Q: What is the target, and where does the binder sit?

A: It is a MORN repeat protein from Rhodobacterales. A nanobody is modelled against strands and loops rich in aromatic and acidic residues. All structures and binding outcomes here are computed, not measured.

Q: The target sequence is: MRHFLCAAVAAFAATPLWAGELASGDEITSTISGNTVQGSMADGSAYTEFYDTDGTIKGADYTGAWRVEDDQMCFDYGEEENCWGVAIDGESVTWMNGDTADGTGTVVSGNPNEF

The starting nanobody is: QVQLQESGGGLVQAGGSLRLSCAASGRILDLFATGWYRQAPGKEREFVATILRRGSIYYADSVKGRFTISRDNAKNTVYLQMNSLKPEDTAVYYCAAFRLRRGPGISLSVSAVDYWGQGTQVTVSS

In silico complex, binder last:
């Protein structure tokens, strides 16, 4: 009777550091449209922007255009349009460039700054 | 190599006008937003005006209606026409070039500037 001891190697399934936390395009639209986001970017710059339902960005002394495409939010201030993934947790948003968080914000209902 | 050279500064009486010029090297006007910043004695450098690569223009509130930024791509030059000058406009004026951050938000702050000129003095006497 031949006894073979097979050493079972336990494979730990590595949980991805980031997986499935990015918002869908519909979640982005429902969170952002008609609301204000106030926050800061990784370079230290602060921002406050109202995202009007017609696709207009309104800041204190400027305007731009926003839209949602391919589960990303896209921004155009009169230069090249650029798009970010969005991580949403309650009222908090994180602007994602692949695995890199490029900025954060807090969603505030409506247009309280009257931009 | 990126070079920005300002000219046109000087002494002017309040209510007067000056036109500043910024000669840019190479393809700066094709590749960068360009603008004007100023630093008064004992103060931080501050934004004055910018013109984006595609032509959109922004002004600081303190100069809106009095200052006009423009450019001449054939001469590779950016201009600041300063009208109705006030003593508080006294400062060293710097030409600047930068790539605009691509949202959220626009940063026109000093920290966003990639290249500075050497500055030109504007003095407005009362």
């Amino acid at each position: 009777m031949r006894h073979f001891l097979c050493a079972a190697v336990a494979a730990f399934a590595a949980t991805p550091l980031w997986a499935g936390e990015l918002a869908s395009g519909d979640e982005i639209t429902s969170t952002i449209s008609g609301n204000t986001v106030q926050g800061s970017m990784a370079d230290g710059s602060a921002y406050t922007e109202f995202y009007d339902t017609d696709g207009t960005i309104k800041g204190a002394d400027y305007t731009g255009a926003w839209r949602v495409e391919d589960d990303q939010m896209c921004f155009d201030y009169g230069e090249e349009e650029n798009c970010w993934g969005v991580a949403i947790d309650g009222e908090s948003v994180t602007w994602m460039n692949g695995d890199t968080a490029d900025g954060t914000g807090t969603v505030v209902s409506g247009n309280p700054n009257e931009f | 190599q990126v070079q920005l050279q300002e000219s046109g500064g000087g002494l002017v009486q309040a209510g007067g006008s000056l036109r500043l010029s910024c000669a840019a090297s190479g393809r700066i006007l094709d590749l960068f937003a360009t603008g004007w910043y100023r630093q008064a004695p004992g103060k931080e450098r501050e934004f004055v005006a910018t013109i984006l690569r595609r032509g959109s223009i922004y002004y600081a509130d303190s100069v809106k209606g009095r200052f006009t930024i423009s450019r001449d791509n054939a001469k590779n030059t950016v201009y600041l026409q300063m009208n109705s000058l006030k003593p508080e406009d006294t400062a060293v004026y710097y030409c600047a070039a930068f790539r605009l951050r691509r949202g959220p938000g626009i940063s026109l702050s000093v920290s966003a500037v990639d290249y500075w000129g050497q500055g030109t003095q504007v003095t407005v006497s009362s």

With each chain numbered sequentially, not by an antibody scheme, what touches what?

A: In the binder's CDR3, Pro104 lies against target Met41, Tyr47, Phe75 and Trp95, and the Gly105 backbone hydrogen-bonds to target Glu49 and Tyr77. In CDR2, Leu52 and Arg53 meet target Glu79, and Tyr58 meets target Tyr62.

Q: What does the binder edit Arg101→Phe do in CDR3?

A: Predicted binding is about the same. Arginine has no steady partner here, whereas phenylalanine rests on target Tyr77, and the neighbouring backbone gains hydrogen bonds to target Asn82 and Trp84. Despite these additions, the start remains the running best.

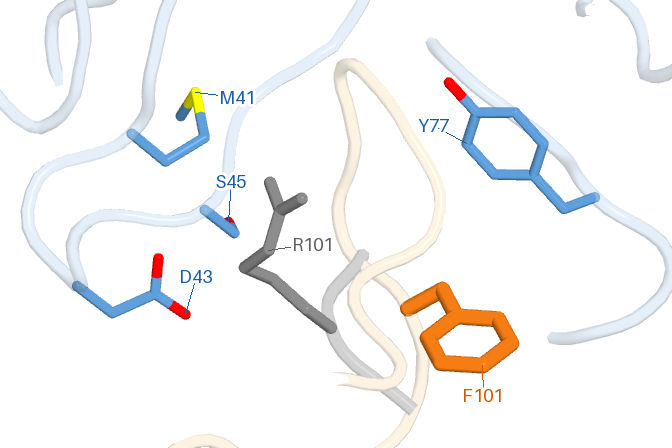
Arg101→Phe, old side chain gray and new orange, with target Met41, Asp43, Ser45 and Tyr77 in blue. Each close-up shows one of several predicted models, with close polar atoms joined by dashes; the text counts only contacts that most of the models share.

Q: And Gly103→Trp, in the same loop?

A: The predicted effect is negative. Glycine grazes target Met41, Phe75, Tyr77 and Trp84, while the tryptophan candidate cannot be placed reliably. There may be too little room for its rings.

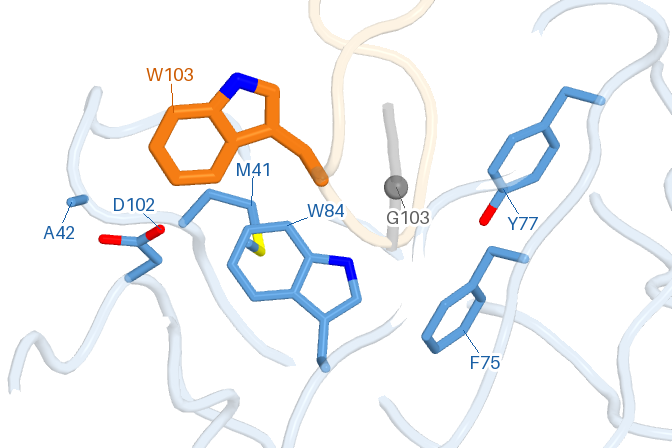
Gly103→Trp with target Met41, Phe75, Tyr77 and Trp84.

Q: What about Arg102→Pro?

A: Predicted binding is stronger, making this the running best. Arginine lies against target Trp84; proline meets target Asn82 instead. Binder Phe47 also gains contact with target Asp61, and binder Tyr58 hydrogen-bonds to the target's Thr63 backbone. Proline may stiffen CDR3 in a suitable shape.

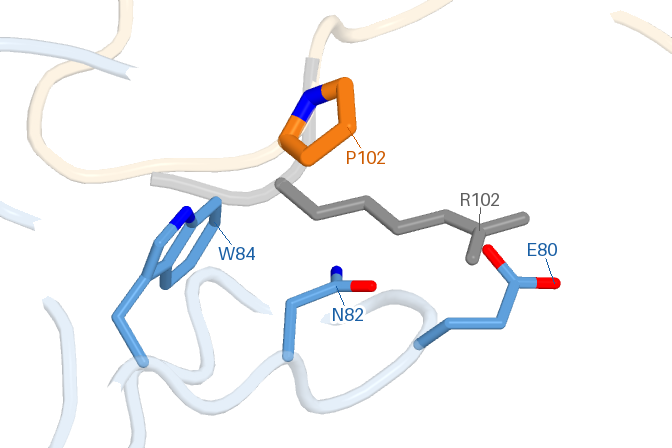
Arg102→Pro with target Glu80, Asn82 and Trp84.

Q: How does Pro104→Ile fare?

A: Predicted binding is much weaker. Proline nestles among target Met41, Phe75, Trp84 and Trp95, and with isoleucine no dependable arrangement emerges. Being hydrophobic is apparently not enough.

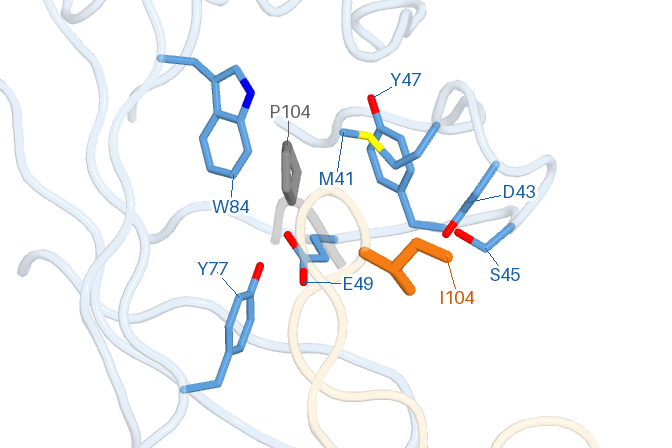
Pro104→Ile, laid onto the earlier pose, with target Met41, Tyr47 and Trp84.

Q: And Pro104→Trp?

A: The predicted effect is strongly negative, and the binder's placement is again uncertain. Both replacements suggest that this aromatic patch suits proline's compact ring, or the turn it imposes.

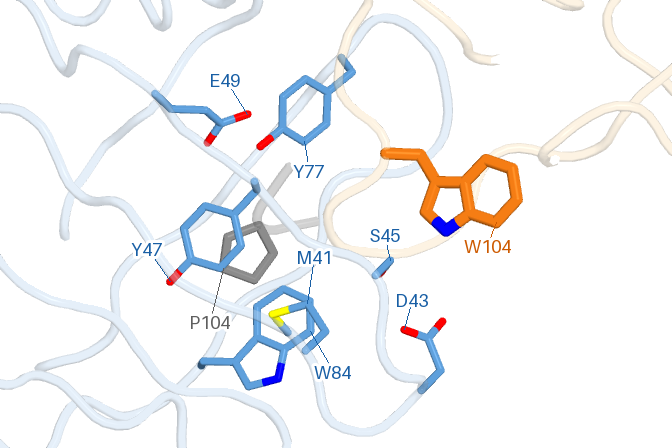
Pro104→Trp, laid onto the earlier pose, with target Met41, Tyr47 and Trp84.

Q: What happens with Tyr58→Phe in CDR2?

A: The predicted effect is positive, and the edit is carried forward. The ring stays against target Tyr62 and Thr63 but gives up hydrogen bonds to the target backbone, while binder Arg53 gains a salt bridge to target Glu79. The hydroxyl may not repay the cost of shedding water.

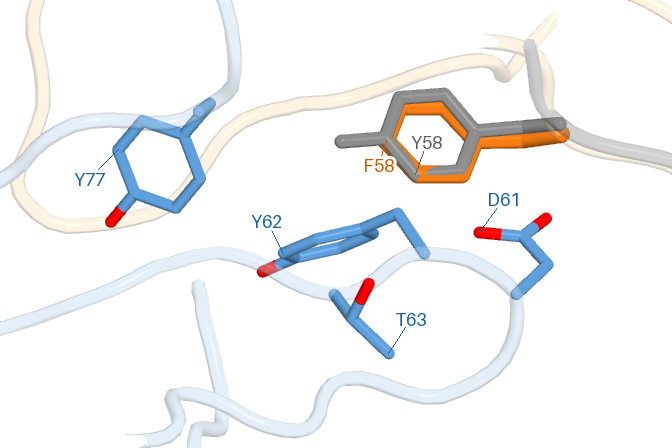
Tyr58→Phe with target Asp61, Tyr62, Thr63 and Tyr77.

Q: What of Leu52→Phe/Phe58→Lys?

A: This candidate has much weaker predicted binding. Beforehand, leucine contacts target Gly78 and Glu79, and phenylalanine contacts target Tyr62 and Thr63. Afterwards the complex is too uncertain to interpret, and neither edit can be blamed alone.

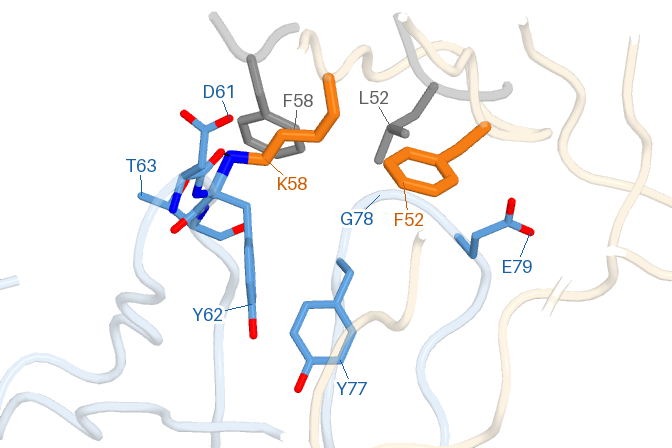
Leu52→Phe/Phe58→Lys with target Tyr62, Thr63, Gly78 and Glu79.

Q: And Ile106→Val in CDR3?

A: The predicted effect is neutral, so the running best stands. The smaller valine still touches target Tyr62 and Tyr77 and keeps the backbone hydrogen bond to the former. Binder Pro104 gains target Tyr47, but target Asp61 loses binder Phe47 and ends up near the binder's own, like-charged Asp61.

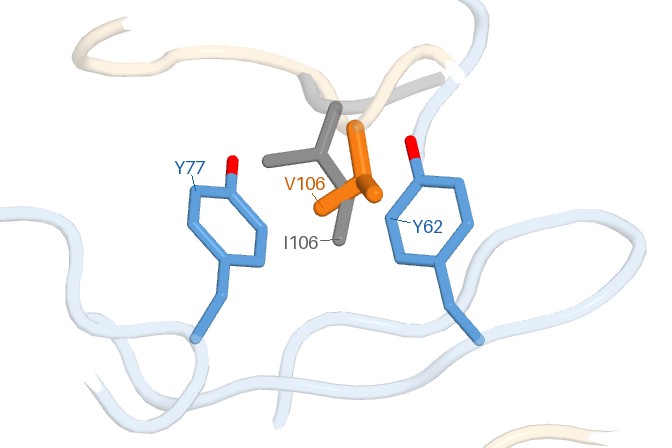
Ile106→Val with target Tyr62 and Tyr77.

Q: How about Ser56→Thr/Ile106→Val?

A: Together they give stronger predicted binding, and both are kept. CDR2 residue 56 only brushes target Tyr77 and Gly78 either way, and valine preserves isoleucine's contacts. Since valine alone is neutral, threonine seems to matter, by itself or in combination, though its contacts do not show why.

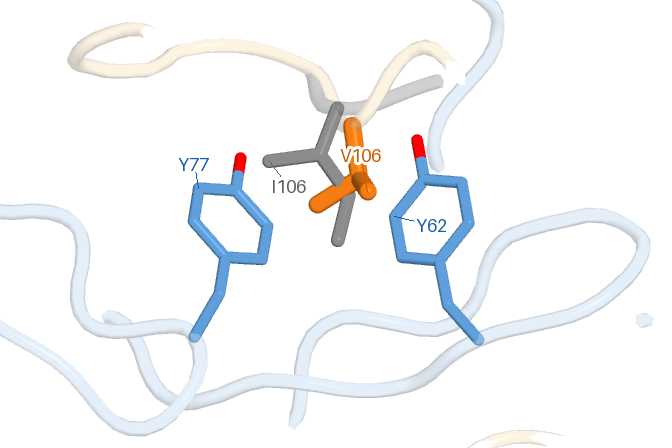
The pair's Ile106→Val edit with target Tyr62 and Tyr77.

Q: What does Leu31→Asp do in CDR1?

A: It leaves predicted binding essentially unchanged and is not kept. Neither residue touches the target consistently, which probably explains the indifference.

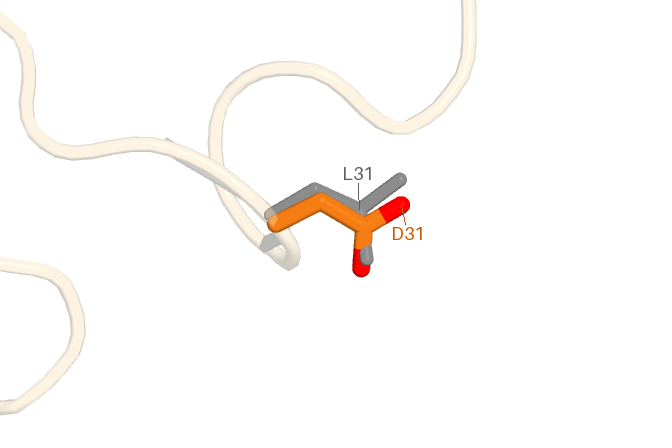
Leu31→Asp, with no target residue close enough to draw.

Q: And Phe58→Met?

A: Predicted binding is weaker. Methionine retains target Tyr62 but loses Thr63. Binder Leu52 and Arg53 also lose contacts with target Glu79, although binder Arg54 picks up target Asp76 and Gly78. A flexible chain may seat CDR2 less well than a flat ring.

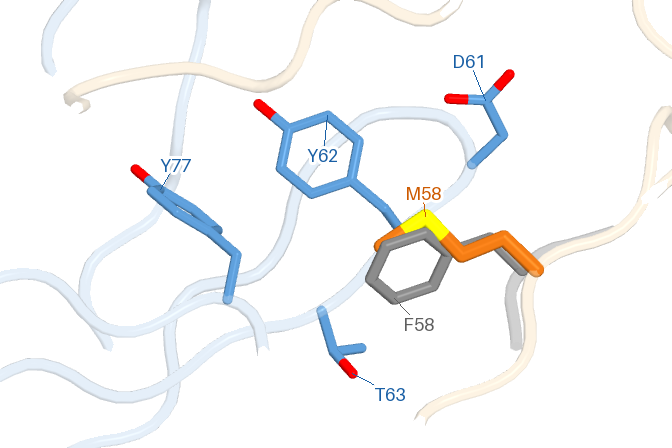
Phe58→Met with target Asp61, Tyr62, Thr63 and Tyr77.

Q: What comes of Ser107→Asp in CDR3?

A: The predicted effect is positive, giving a new running best. Serine has no lasting contact, and aspartate only skims target Ser45. So light a touch does not explain the gain.

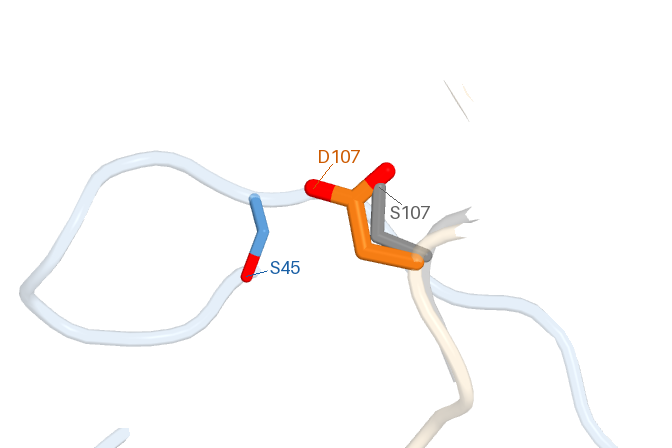
Ser107→Asp with target Ser45.

Q: And Asp107→Glu?

A: Predicted binding is weaker, so aspartate stays. The faint contact shifts from target Ser45 to Ala46. With the charge unchanged, side-chain length or its influence on the loop probably matters.

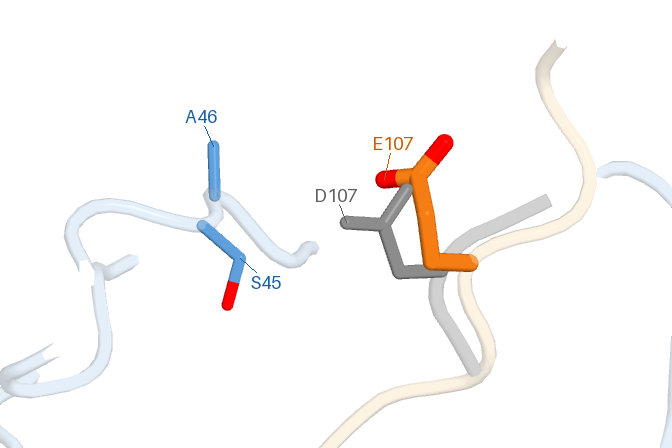
Asp107→Glu with target Ser45 and Ala46.

Q: How does Gly105→Lys do?

A: Its predicted effect is strongly negative. Glycine's backbone hydrogen-bonds to target Glu49 and Tyr77, whereas the lysine candidate finds no convincing placement. Such a close approach may leave no space for a side chain, even a positive one near an acid.

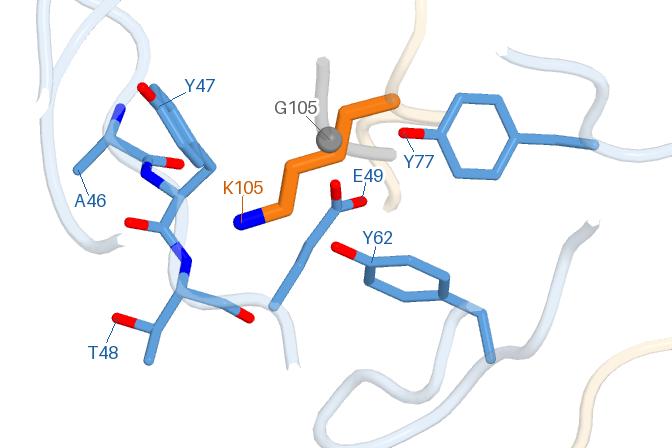
Gly105→Lys, laid onto the earlier pose, with target Tyr47, Glu49, Tyr62 and Tyr77.

Q: What about Tyr59→Arg/Leu100→Asn?

A: Predicted binding is far weaker. CDR2 residue 59 grazes target Asp61 either way. In CDR3, leucine's firm contact with target Glu79 gives way to light touches on Tyr77 and Glu79, and binder Phe58 loses target Thr63. Lost packing is a plausible cause, but the edits cannot be separated.

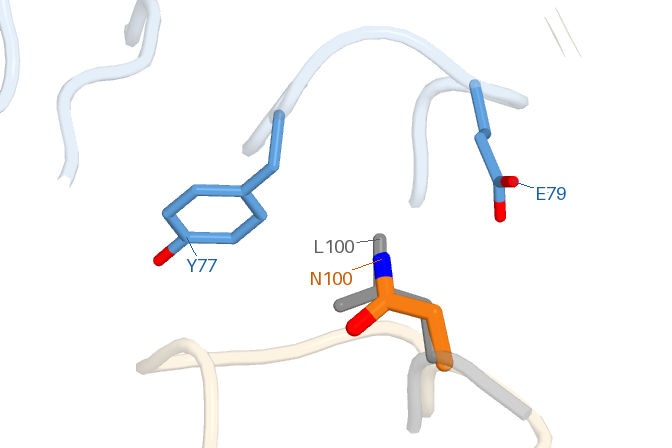
The pair's Leu100→Asn edit with target Tyr77 and Glu79.

Q: And Arg101→Tyr?

A: The predicted effect is negative. In the running best, arginine forms a salt bridge with target Asp43, which tyrosine merely brushes. That bridge is absent from the start, which may be why phenylalanine costs nothing there.

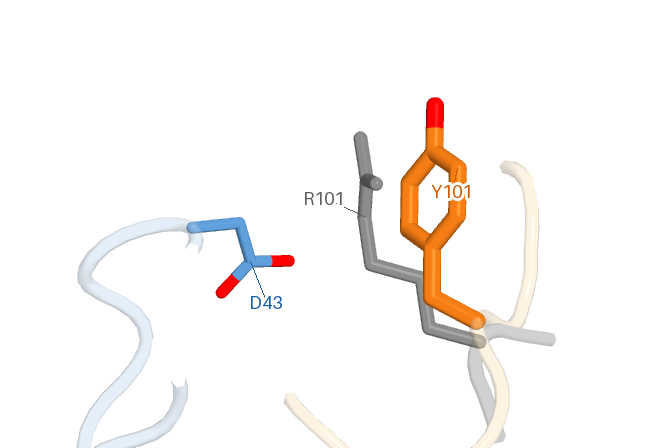
Arg101→Tyr with target Asp43.

Q: What does Phe58→Ser do?

A: It makes predicted binding much weaker. Serine touches target Tyr62 and hydrogen-bonds to the target's Asp61 backbone, but loses Thr63. As with methionine, binder Leu52 and Arg53 lose contacts with target Glu79. The new bond appears a poor substitute for the ring.

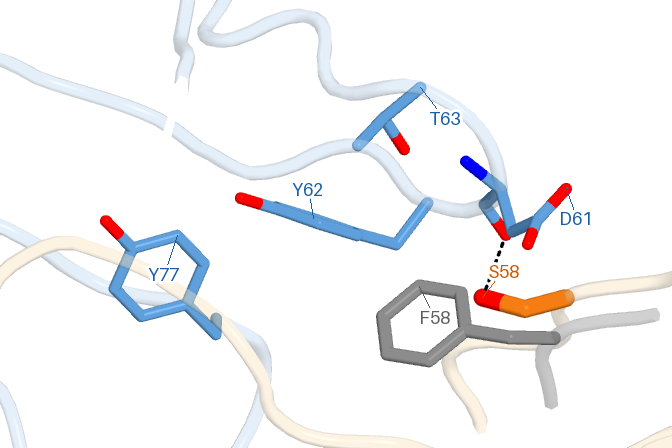
Phe58→Ser with target Asp61, Tyr62, Thr63 and Tyr77.

Q: Which candidate is best overall?

A: The one carrying Ser56→Thr/Tyr58→Phe/Arg102→Pro/Ile106→Val/Ser107→Asp. Its predicted binding is far stronger than the start's, and its interface is confidently modelled.

Its sequence is: QVQLQESGGGLVQAGGSLRLSCAASGRILDLFATGWYRQAPGKEREFVATILRRGTIFYADSVKGRFTISRDNAKNTVYLQMNSLKPEDTAVYYCAAFRLRPGPGVDLSVSAVDYWGQGTQVTVSS

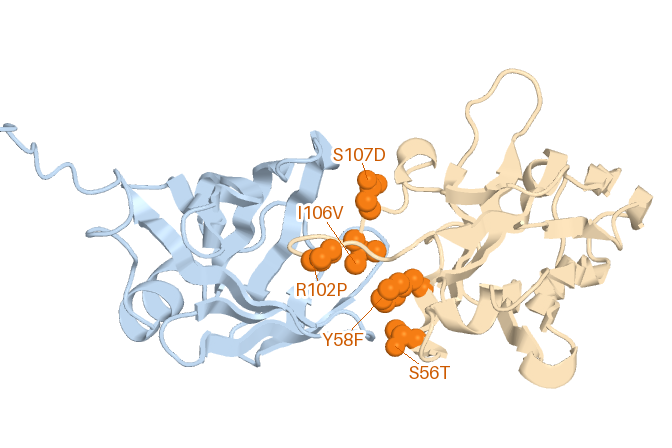
The final complex, target pale blue and binder pale orange, with changed side chains as orange spheres.

Q: What does this target want from a binder?

A: The predictions favor a compact CDR3 against the target's aromatic strands: Pro102 on target Asn82 and Trp84, Pro104 in the hydrophobic patch, and glycines at 103 and 105, the latter bonding through its backbone. Binder 106 suits valine or isoleucine against target Tyr62 and Tyr77, and binder 58 suits phenylalanine against target Tyr62 and Thr63.

Around that core, binder Leu52 and Leu100 rest on target Glu79, binder Arg53 pairs with target Glu79 and Glu80, and binder Arg101 with target Asp43. The binder's Asp107, and Thr56 alongside Val106, are favored for less clear reasons.

The predictions argue against larger side chains at binder positions 103 to 105, removing the ring at 58, lengthening the acid at 107, or giving up the salt bridge at 101.